The target was a YbjN domain-containing protein from Streptomyces.

Target sequence: MPQNPTVLAQGLLNRMGLGAAGAELDAGSPVTLAVGGDRLITIMRVEDTLVLGAAFADHDGEALLREAAPQLQEIVENTPLPAAFAAGSLVLDTDSRPPRLGGHLDPEAVTTSEDVAEALGFLINLLDHTSTQLAPARHDPGRAV

Starting antibody Fv, numbered sequentially along each chain: VH: EVQLVESGGGLIQPGGSLRLSCVVSGFPVSFYSMSWIRQAPGKGLEWVSVIRTSGSTYYADSVKGRFTISRDSSQNTLYLQMNSLRAEDTAVYYCARRPRGFDAWGQGTLVTVSS VL: DIQMTQSPSPLSASVGDRVTITCQASQDISNKLNWYQQKPGKAPKLLIHDASKLHAGVPSRFSGSGSGTDFTFTISSLQPEDIATYYCQQYYDRPWTFGGGTKVEIK

Here is the predicted structure of the unmutated complex.
């Protein structure tokens, strides 16, 4: 039984302490949130599905994601997607402003806001992997001094 | 090559403690929901615990309060801390990842709880 | 907890036979059901996810169907290497539960 995507997204926003932002999803507008000071999270309803996005919030993070793009593309192409994502929907888009990772959720796979949180967690953890494993020199400001 | 390797099993007396480790390779441990699943000798499969990509943890009622699942991304390792062990905890313990079902499993590590 | 009841158990069949295993959930679980194969001394191996979706690399003689409470797993032509125990598993709600298993033997 597919769940109402607005209800699922509202549940996620409530878990994050951001319940007021749900009104934008009802109006068909994307919700963009700053998380952890250096991440942008985008939630958008498209018809009966949710589209999630994750990006670095600053110019250095944008450059990092572009620099790691070949390795990230390898991961995107060769890594099984978590169940919440529609098959083949994970996209690394370095042409967008800012560059981002994103994907469409599968409305038959996503039954609770926890499923949405798991999908978002994967995107955030892939960004963290980028900053800590794919380009670690830029994430160590003590070296860059 | 996706690989999961459990260790830390052994013979322990009731009330004892063990920590199981699952070293993964071929993917970062944080990318997927990671679970412990156990199988008593000659019996079926029983889900024990999960740590989700968000970091949230959940437990079967039979182990809640006694077992703690965790992960260490820097060592690419999943852990199960088992305290207050009982005879009914005797089983082979598998770690497994779950993108769409449990698509990769370790070989298992045997835990025997006996006087 | 959601109970998963498998039948038959055990099952004997000849090479080339069509083998059918059923799994019944104690409540509606939509299509949130997986099938696993386990050979003696080995870890389980995923065959079918989401009731009917064949996992990558799994031979096409394996199939699954159903939704709601009643699910079917089929081997269209049993091969000697298919001797194993087969488990269904629901992931609709925690705790995630497995069926009791169906041991398939060659007679």
């Amino acid at each position: 039984m597919p769940q109402n995507p607005t209800v699922l997204a509202q549940g996620l926003l409530n878990r994050m302490g951001l319940g007021a932002a749900g009104a934008e999803l009802d109006a068909g507008s994307p919700v963009t949130l700053a998380v952890g000071g250096d991440r942008l999270i985008t939630i958008m309803r498209v018809e009966d599905t949710l589209v999630l996005g994750a990006a670095f919030a600053d110019h250095d993070g944008e450059a990092l994601l572009r620099e790691a793009a070949p390795q990230l593309q390898e991961i995107v192409e060769n890594t099984p997607l978590p169940a919440a994502f529609a098959a083949g929907s994970l996209v690394l888009d370095t042409d967008s402003r800012p560059p981002r990772l994103g994907g469409h959720l599968d409305p038959e796979a996503v039954t609770t806001s926890e499923d949405v949180a798991e999908a978002l967690g994967f995107l955030i953890n892939l960004l963290d992997h980028t900053s800590t494993q794919l380009a670690p020199a830029r994430h160590d400001p003590g070296r860059a001094v | 090559e996706v690989q999961l390797v459990e260790s830390g099993g052994g013979l322990i007396q009731p009330g004892g403690s063990l920590r199981l480790s699952c070293v993964v390779s071929g993917f970062p441990v944080s990318f997927y929901s990671m679970s412990w699943i156990r199988q008593a000798p000659g019996k079926g499969l029983e889900w024990v615990s999960v740590i989700r990509t968000s970091g949230s943890t959940y437990y079967a009622d039979s182990v809640k309060g006694r077992f703690t699942i965790s992960r260490d991304s820097s060592q690419n390792t999943l852990y199960l801390q088992m305290n207050s062990l009982r005879a009914e905890d005797t089983a082979v313990y598998y770690c497994a990842r779950r993108p769409r079902g449990f698509d990769a499993w370790g070989q298992g590590t045997l835990v025997t709880v006996s006087s | 907890d959601i109970q998963m009841t498998q039948s038959p158990s055990p099952l004997s069949a000849s090479v080339g036979d069509r083998v059918t295993i059923t799994c019944q959930a104690s409540q509606d679980i939509s299509n949130k059901l997986n099938w696993y194969q386990q050979k003696p001394g080995k870890a389980p191996k995923l065959l079918i996810h989401d009731a009917s979706k064949l996992h990558a690399g799994v031979p096409s003689r394996f199939s699954g169907s159903g939704s709601g409470t009643d699910f079917t797993f089929t081997i269209s032509s049993l091969q000697p290497e298919d001797i194993a125990t087969y488990y269904c598993q629901q992931y609709y709600d925690r705790p995630w539960t497995f069926g009791g298993g169906t041991k398939v033997e060659i007679k």

All structures and outcomes here were computed predictions, and none was tested by experiment.

## Round 1: VH 100

The first swap was VH R100->F, in CDR-H3. Relative to the starting design, predicted affinity was sharply lowered. The arginine had rested against target A83 and hydrogen-bonded to the backbone of target A83 and F85. With phenylalanine, the antibody could not be placed reliably on the target. A phenyl ring cannot donate such bonds, which may explain the loss, and the arginine stayed.

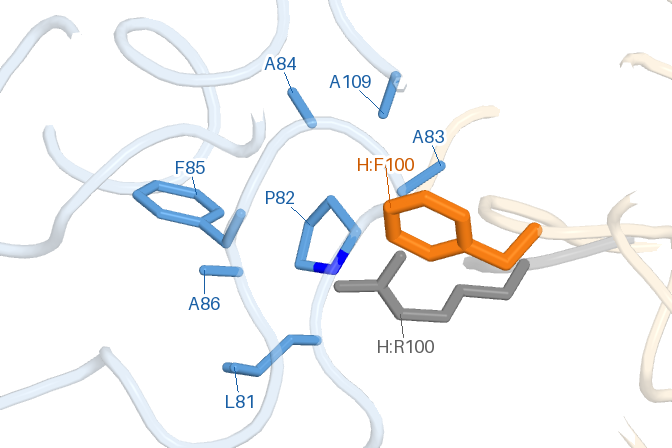
VH R100->F laid onto the earlier pose near target A83 and F85, with the old side chain gray, the new one orange and target residues blue. Each close-up shows one of several predicted models, with close polar atoms joined by dashes; the text counts only contacts that most of the models share.

## Round 2: VH 99

The verdict on VH P99->I was improved predicted binding, and the swap was carried forward. This CDR-H3 proline had leaned on target P80 and shared a main-chain hydrogen bond with target A83. Isoleucine only grazed target P80, L81 and A83, and VH R100 lost its bond to target F85. These sparser contacts did not explain the gain.

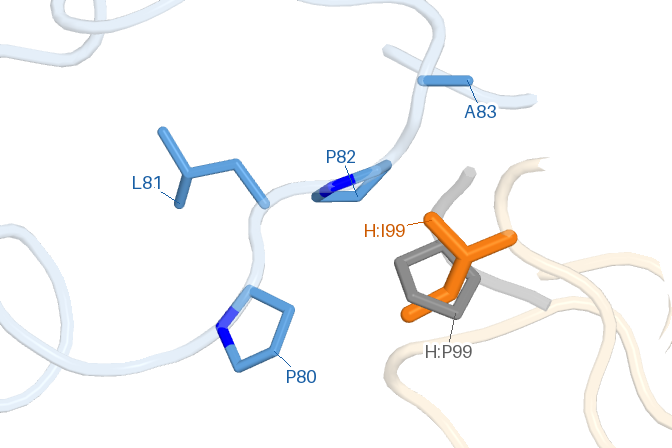
VH P99->I beside target P80, L81, P82 and A83.

## Round 3: VH 32, VL 92 and VL 94

Together, VH Y32->L, VL Y92->F and VL R94->Y helped modelled binding, and all three were kept. In CDR-H1, VH 32 traded a hydrogen bond to the backbone of target P80 for nonpolar contact along target P80, L81 and P82, a loop chemically suited to leucine. In CDR-L3, VL 94 exchanged its salt bridge with target E114 for a hydrogen bond and packing, while VL 92 had no lasting contact before or after.

Elsewhere, VH R97 reached target P80, VH I99 settled against target A83 and VL K32 bonded to target T111, though VH T53 left target G121. No single swap could be credited.

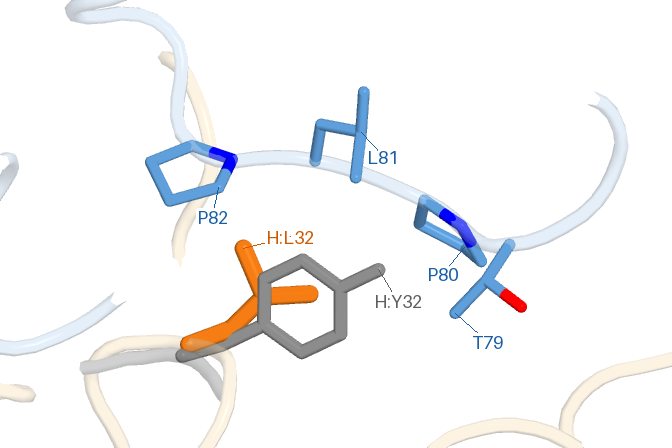
VH Y32->L against the target loop from T79 to P82.

## Round 4: VH 58 and VL 94

Next came VH Y58->W with VL Y94->L. Relative to the best design so far, predicted affinity was lowered, so both tyrosines stayed. Each had touched and hydrogen-bonded to target E114, whereas neither replacement held a steady contact. VH P28, VH L32 and VL K32 also lost interactions with target H129, P80 and T111, respectively. Removing the hydroxyls around a glutamate was a plausible cause, although the swaps were not tested separately.

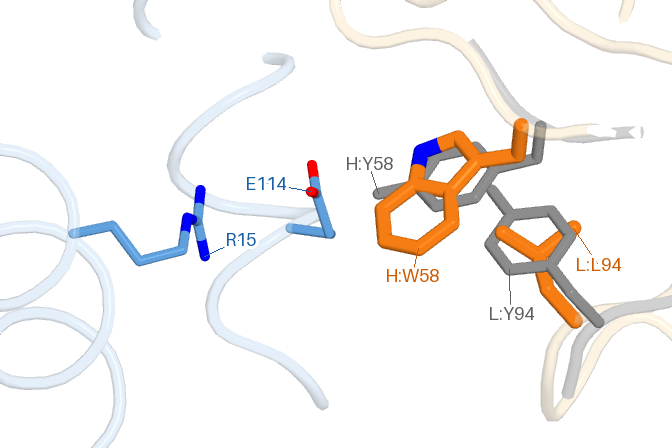
VH Y58->W and VL Y94->L with target R15 and E114.

## Round 5: VH 53

For VH T53->Y, the verdict was greatly reduced predicted binding, and the swap was dropped. This CDR-H2 threonine had fitted closely against a target helix, hydrogen-bonding to both the side chain and backbone of target E118 and, through its own backbone, to target N125. The variant had no convincing bound arrangement. Tyrosine retains a hydroxyl but carries it beyond a ring that was probably too large for the site.

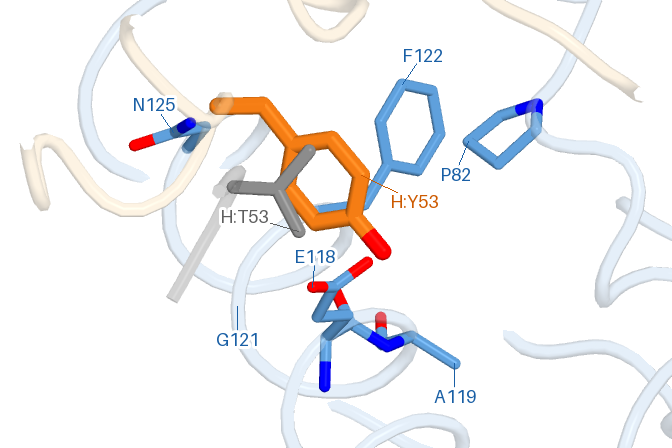
VH T53->Y near target E118, G121, F122 and N125.

## Round 6: VH 54

The VH S54->T swap helped computed binding and joined the best design so far. Both residues lay against target A117, but now the backbone of VH S33 bonded to target E118 and VH T53 regained contact with target G121. The added methyl group may have steadied CDR-H2 against the helix while preserving the hydroxyl.

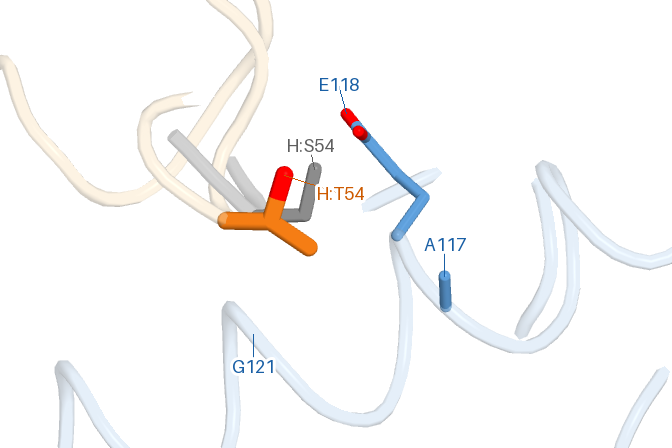
VH S54->T beside target A117, E118 and G121.

## Round 7: VH 32 and 53

This round paired VH L32->F with VH T53->H. Predicted affinity fell far below that of the best design so far, and neither was kept. The leucine had covered target P80 to P82, and the threonine had nestled among target E118, G121 and F122. No dependable complex emerged with the replacements. Crowding by a ring at VH 53 would fit round 5, but the phenylalanine may also have contributed.

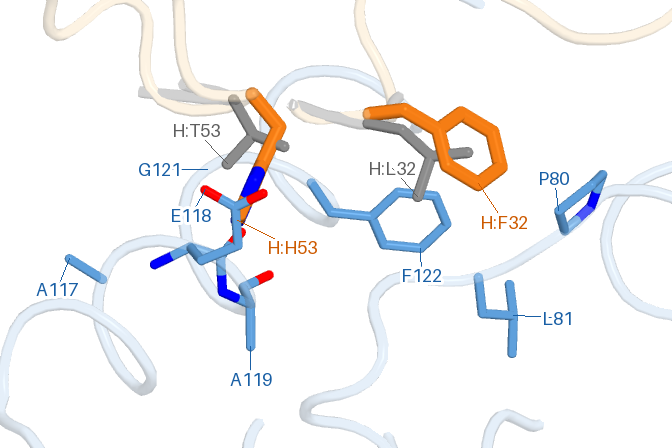
VH T53->H and VH L32->F laid onto the earlier pose near target P80, L81, E118 and F122.

## Round 8: VH 31, VH 32 and VL 53

The verdict on VH F31->D, VH L32->F and VL K53->N was much weaker predicted binding, and the set was discarded. VH F31 had sat among target T79, F122, N125, L126 and H129, VH L32 had lined the target's P80 loop, and VL K53 in CDR-L2 had formed a salt bridge with target E108. The variant's placement was uncertain. Putting a carboxylate on a largely nonpolar patch was probably costly, though the larger ring or the missing lysine could also have mattered.

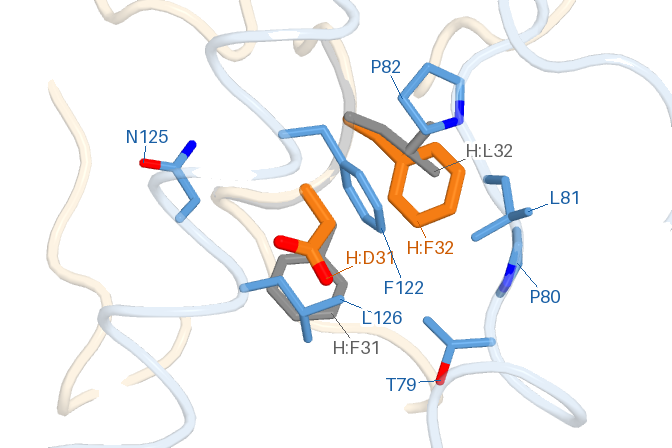
VH F31->D and VH L32->F laid onto the earlier pose near target P80, F122 and L126.

## Round 9: VH 32

The VH L32->I swap hurt modelled binding, so leucine remained. Isoleucine still met target L81 and P82 but no longer reached target P80, and a salt bridge between VH R100 and target D106 disappeared. Since these side chains are isomers, the result suggested that shape mattered: branching next to the backbone seemed to fit this loop less well.

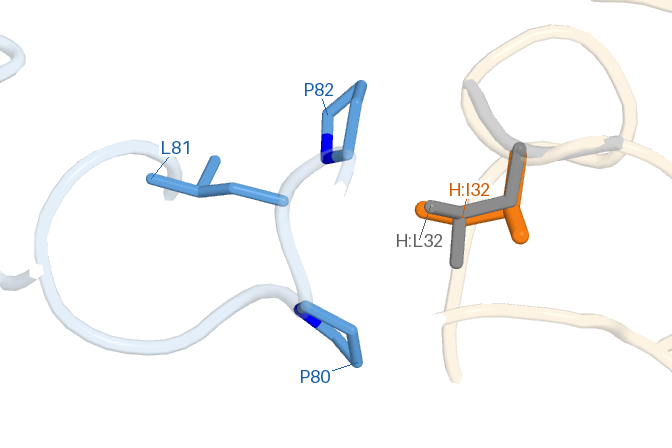
VH L32->I against target P80, L81 and P82.

## Round 10: VL 32

The swap here was VL K32->Y, in CDR-L1. Compared with the best design so far, expected affinity was greatly lowered, and lysine was retained. It had touched target T111, while the tyrosine variant found no well-defined position on the target. A flexible, positive side chain may suit the surroundings of target E108 better than a rigid ring, but the modest original contact did not explain so large a drop.

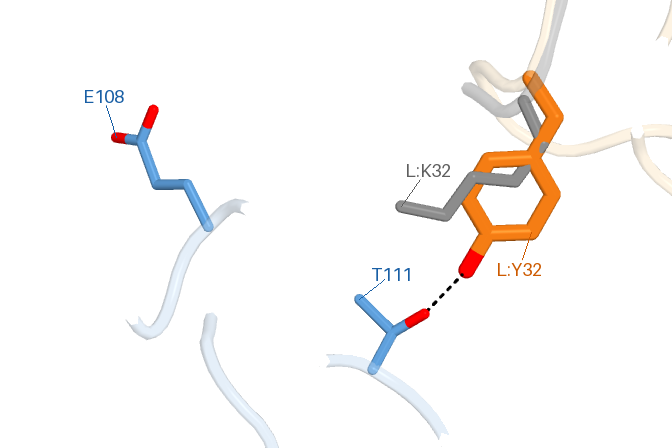
VL K32->Y near target E108 and T111.

## Round 11: VH 99

The verdict on VH I99->D was essentially unchanged predicted binding, and isoleucine stayed. Aspartate preserved the contact with target A83, bonded to its backbone and also touched target P82. VH S33 gained a hydrogen bond to target E118, and VH R100 met target A109. In exchange, VH L32 left target L81, VH R97 left target P80, and VH Y58 lost its bond to target E114. The gains and losses apparently balanced.

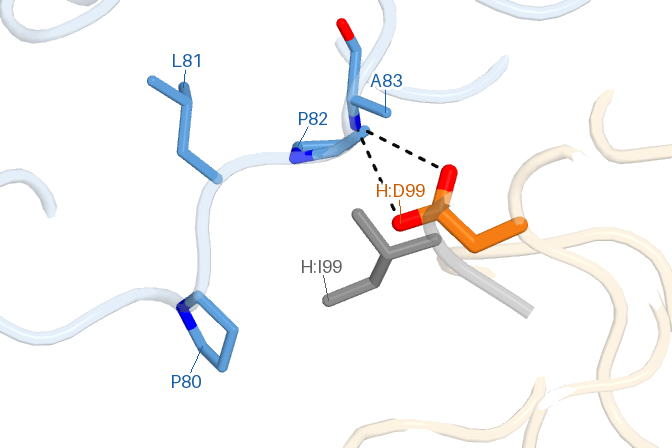
VH I99->D beside the target loop from P80 to A83.

## Round 12: VH 31, 53 and 58

Combining VH F31->V, VH T53->K and VH Y58->S badly hurt computed binding, and none was adopted. The original residues had engaged the patch around target F122, the helix at target E118 and the carboxylate of target E114, respectively. The variant gave no trustworthy interface. Valine may have underfilled the patch, and lysine may have been too long despite its complementary charge, but the effects could not be separated.

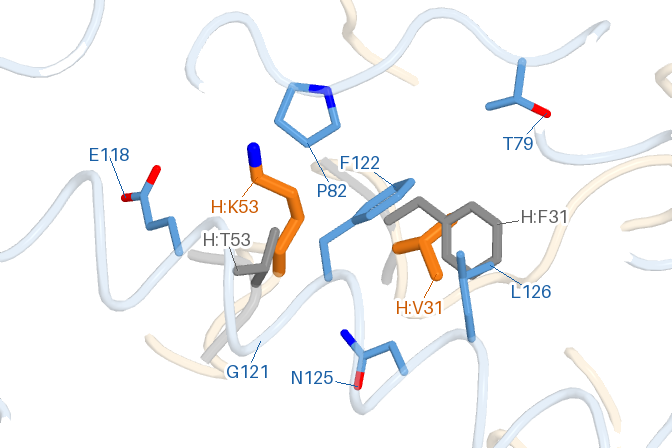
VH F31->V and VH T53->K near target E118, F122, N125 and L126.

## Round 13: VH 28, 30 and 53

This round brought together VH P28->Q, VH S30->K and VH T53->Y. Predicted affinity was far lower than for the best design so far, which stood. VH P28 had touched target H129, VH S30 had bonded through its backbone to target N125, and VH T53 had held target E118. The new contacts could not be assigned with confidence. Tyrosine at VH 53 had been similarly disruptive alone, so little could be learned about the other swaps.

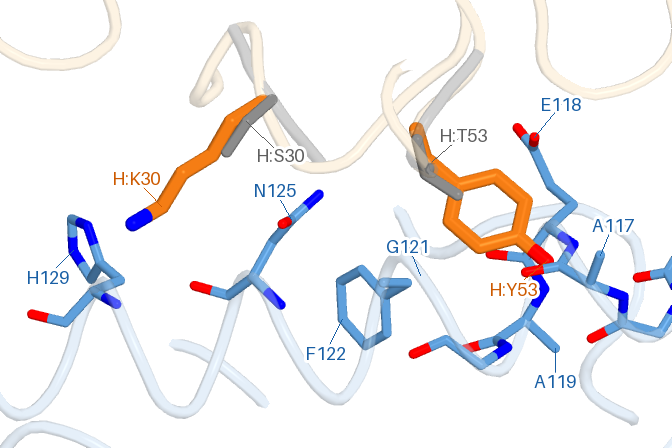
VH T53->Y and VH S30->K laid onto the earlier pose near target E118, G121, N125 and H129.

## Round 14: VH 32 and 54

For VH L32->Y with VH T54->V, the verdict was strongly reduced modelled binding, and both were dropped. The restored tyrosine touched target P80 and bonded to its backbone but left target L81 and P82. Valine, like threonine, lay against target A117. VH R52 gained a salt bridge to target D115 and contact with target E118, while VH I99 shifted from target A83 to P80. VH R97 lost target P80, and VH R100 lost its salt bridge to target D106. Poorer coverage of the loop would agree with rounds 3 and 9, though the missing hydroxyl at VH 54 could have added to the cost.

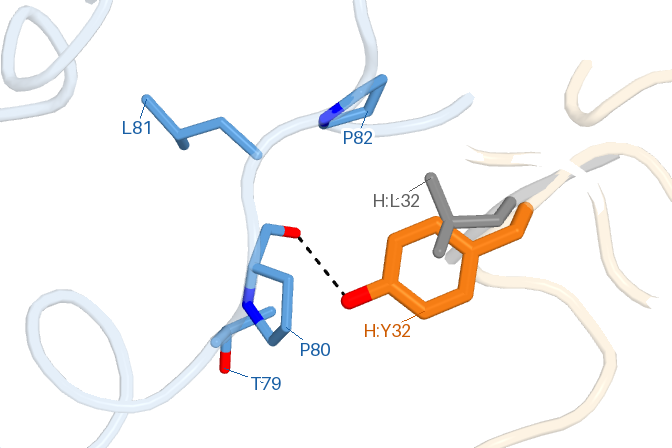
VH L32->Y beside target T79, P80, L81 and P82.

## Round 15: VH 53, VH 54 and VL 94

The swaps VH T53->N, VH T54->S and VL Y94->K severely hurt predicted binding and were set aside. The threonines had lined the helix around target A117 and E118, and the tyrosine had bonded to target E114. The variant's binding geometry was unresolved. Serine at VH 54 had supported a defined complex earlier, so suspicion fell more on the other two swaps, without singling out either.

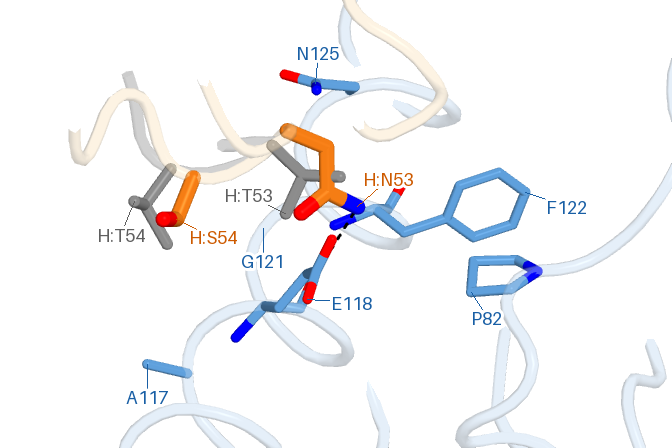
VH T53->N and VH T54->S near target A117, E118, G121 and F122.

## Round 16: VH 28 and 98

Here VH P28->V was paired with VH R98->Y. Relative to the best design so far, predicted affinity was raised, and both were kept. Valine in CDR-H1 touched target H129 as proline had, and VH 98 in CDR-H3 made no persistent target contact in either form. VH S33 gained a hydrogen bond to target E118, while VH Y58 lost its bond to target E114. The contacts did not clearly explain the gain, and an effect on CDR shape remained only a possibility.

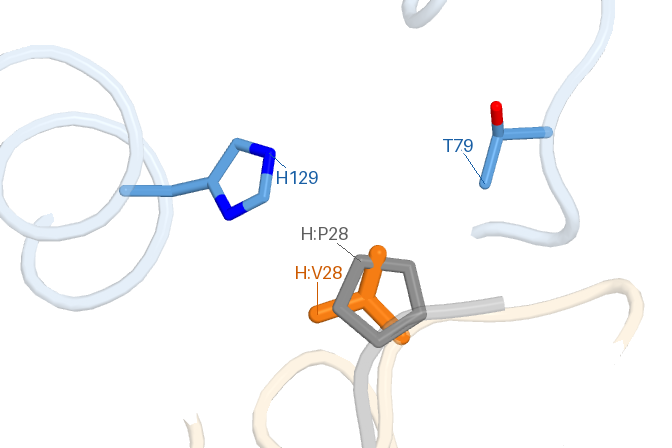
VH P28->V near target T79 and H129.

## What the predictions favored

The best design overall came from round 16 and was predicted to bind far better than the start. It carried VH P28->V, Y32->L, S54->T, R98->Y and P99->I, together with VL Y92->F and R94->Y.

Final sequence: VH: EVQLVESGGGLIQPGGSLRLSCVVSGFVVSFLSMSWIRQAPGKGLEWVSVIRTTGSTYYADSVKGRFTISRDSSQNTLYLQMNSLRAEDTAVYYCARYIRGFDAWGQGTLVTVSS VL: DIQMTQSPSPLSASVGDRVTITCQASQDISNKLNWYQQKPGKAPKLLIHDASKLHAGVPSRFSGSGSGTDFTFTISSLQPEDIATYYCQQYFDYPWTFGGGTKVEIK

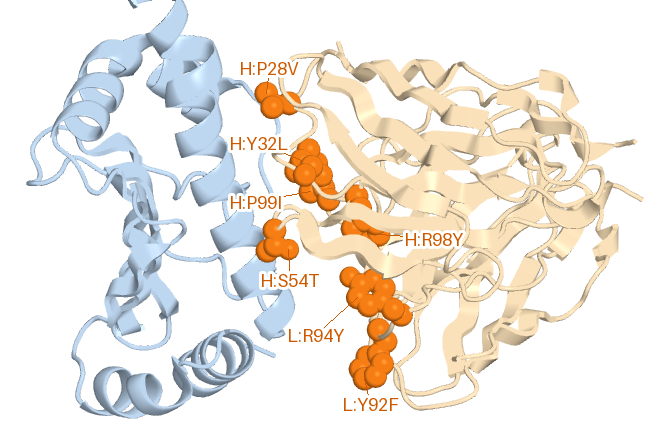
The whole final complex, with the target pale blue, the binder pale orange and side chains that differ from the start as orange spheres.

Along the target helix from E114 to H129, the predictions favored small polar residues at the center and hydrophobic cover toward one end. VH T53 fitted against target E118, G121 and F122, with threonine preferred over serine next door at VH 54. VH S33 and the backbone of VH S30 supplied further hydrogen bonds, while the aromatic VH F31 covered target F122, L126 and H129. At the acidic end, VH R52 paired with target E114 and E118, and VL Y94 bonded to target E114. The bond from VH Y58 appeared dispensable.

On the target loop from P80 to A83, the favored designs had leucine at VH 32, supported by VH F27 and R97. VH 99 accepted isoleucine or aspartate about equally. Long, positive side chains were preferred to the aromatics tried at VH 100 and VL 32, where arginine and lysine ultimately met target D106 and T111.

The predictions argued against isoleucine at VH 32 and, most consistently, against replacing VH T53 with anything larger, although only tyrosine was tested alone there. On the less direct evidence of combined swaps, they also disfavored rings at VH 32, small or acidic residues at VH 31, and replacing the hydroxyl-bearing side chains around target E114 with more hydrophobic ones.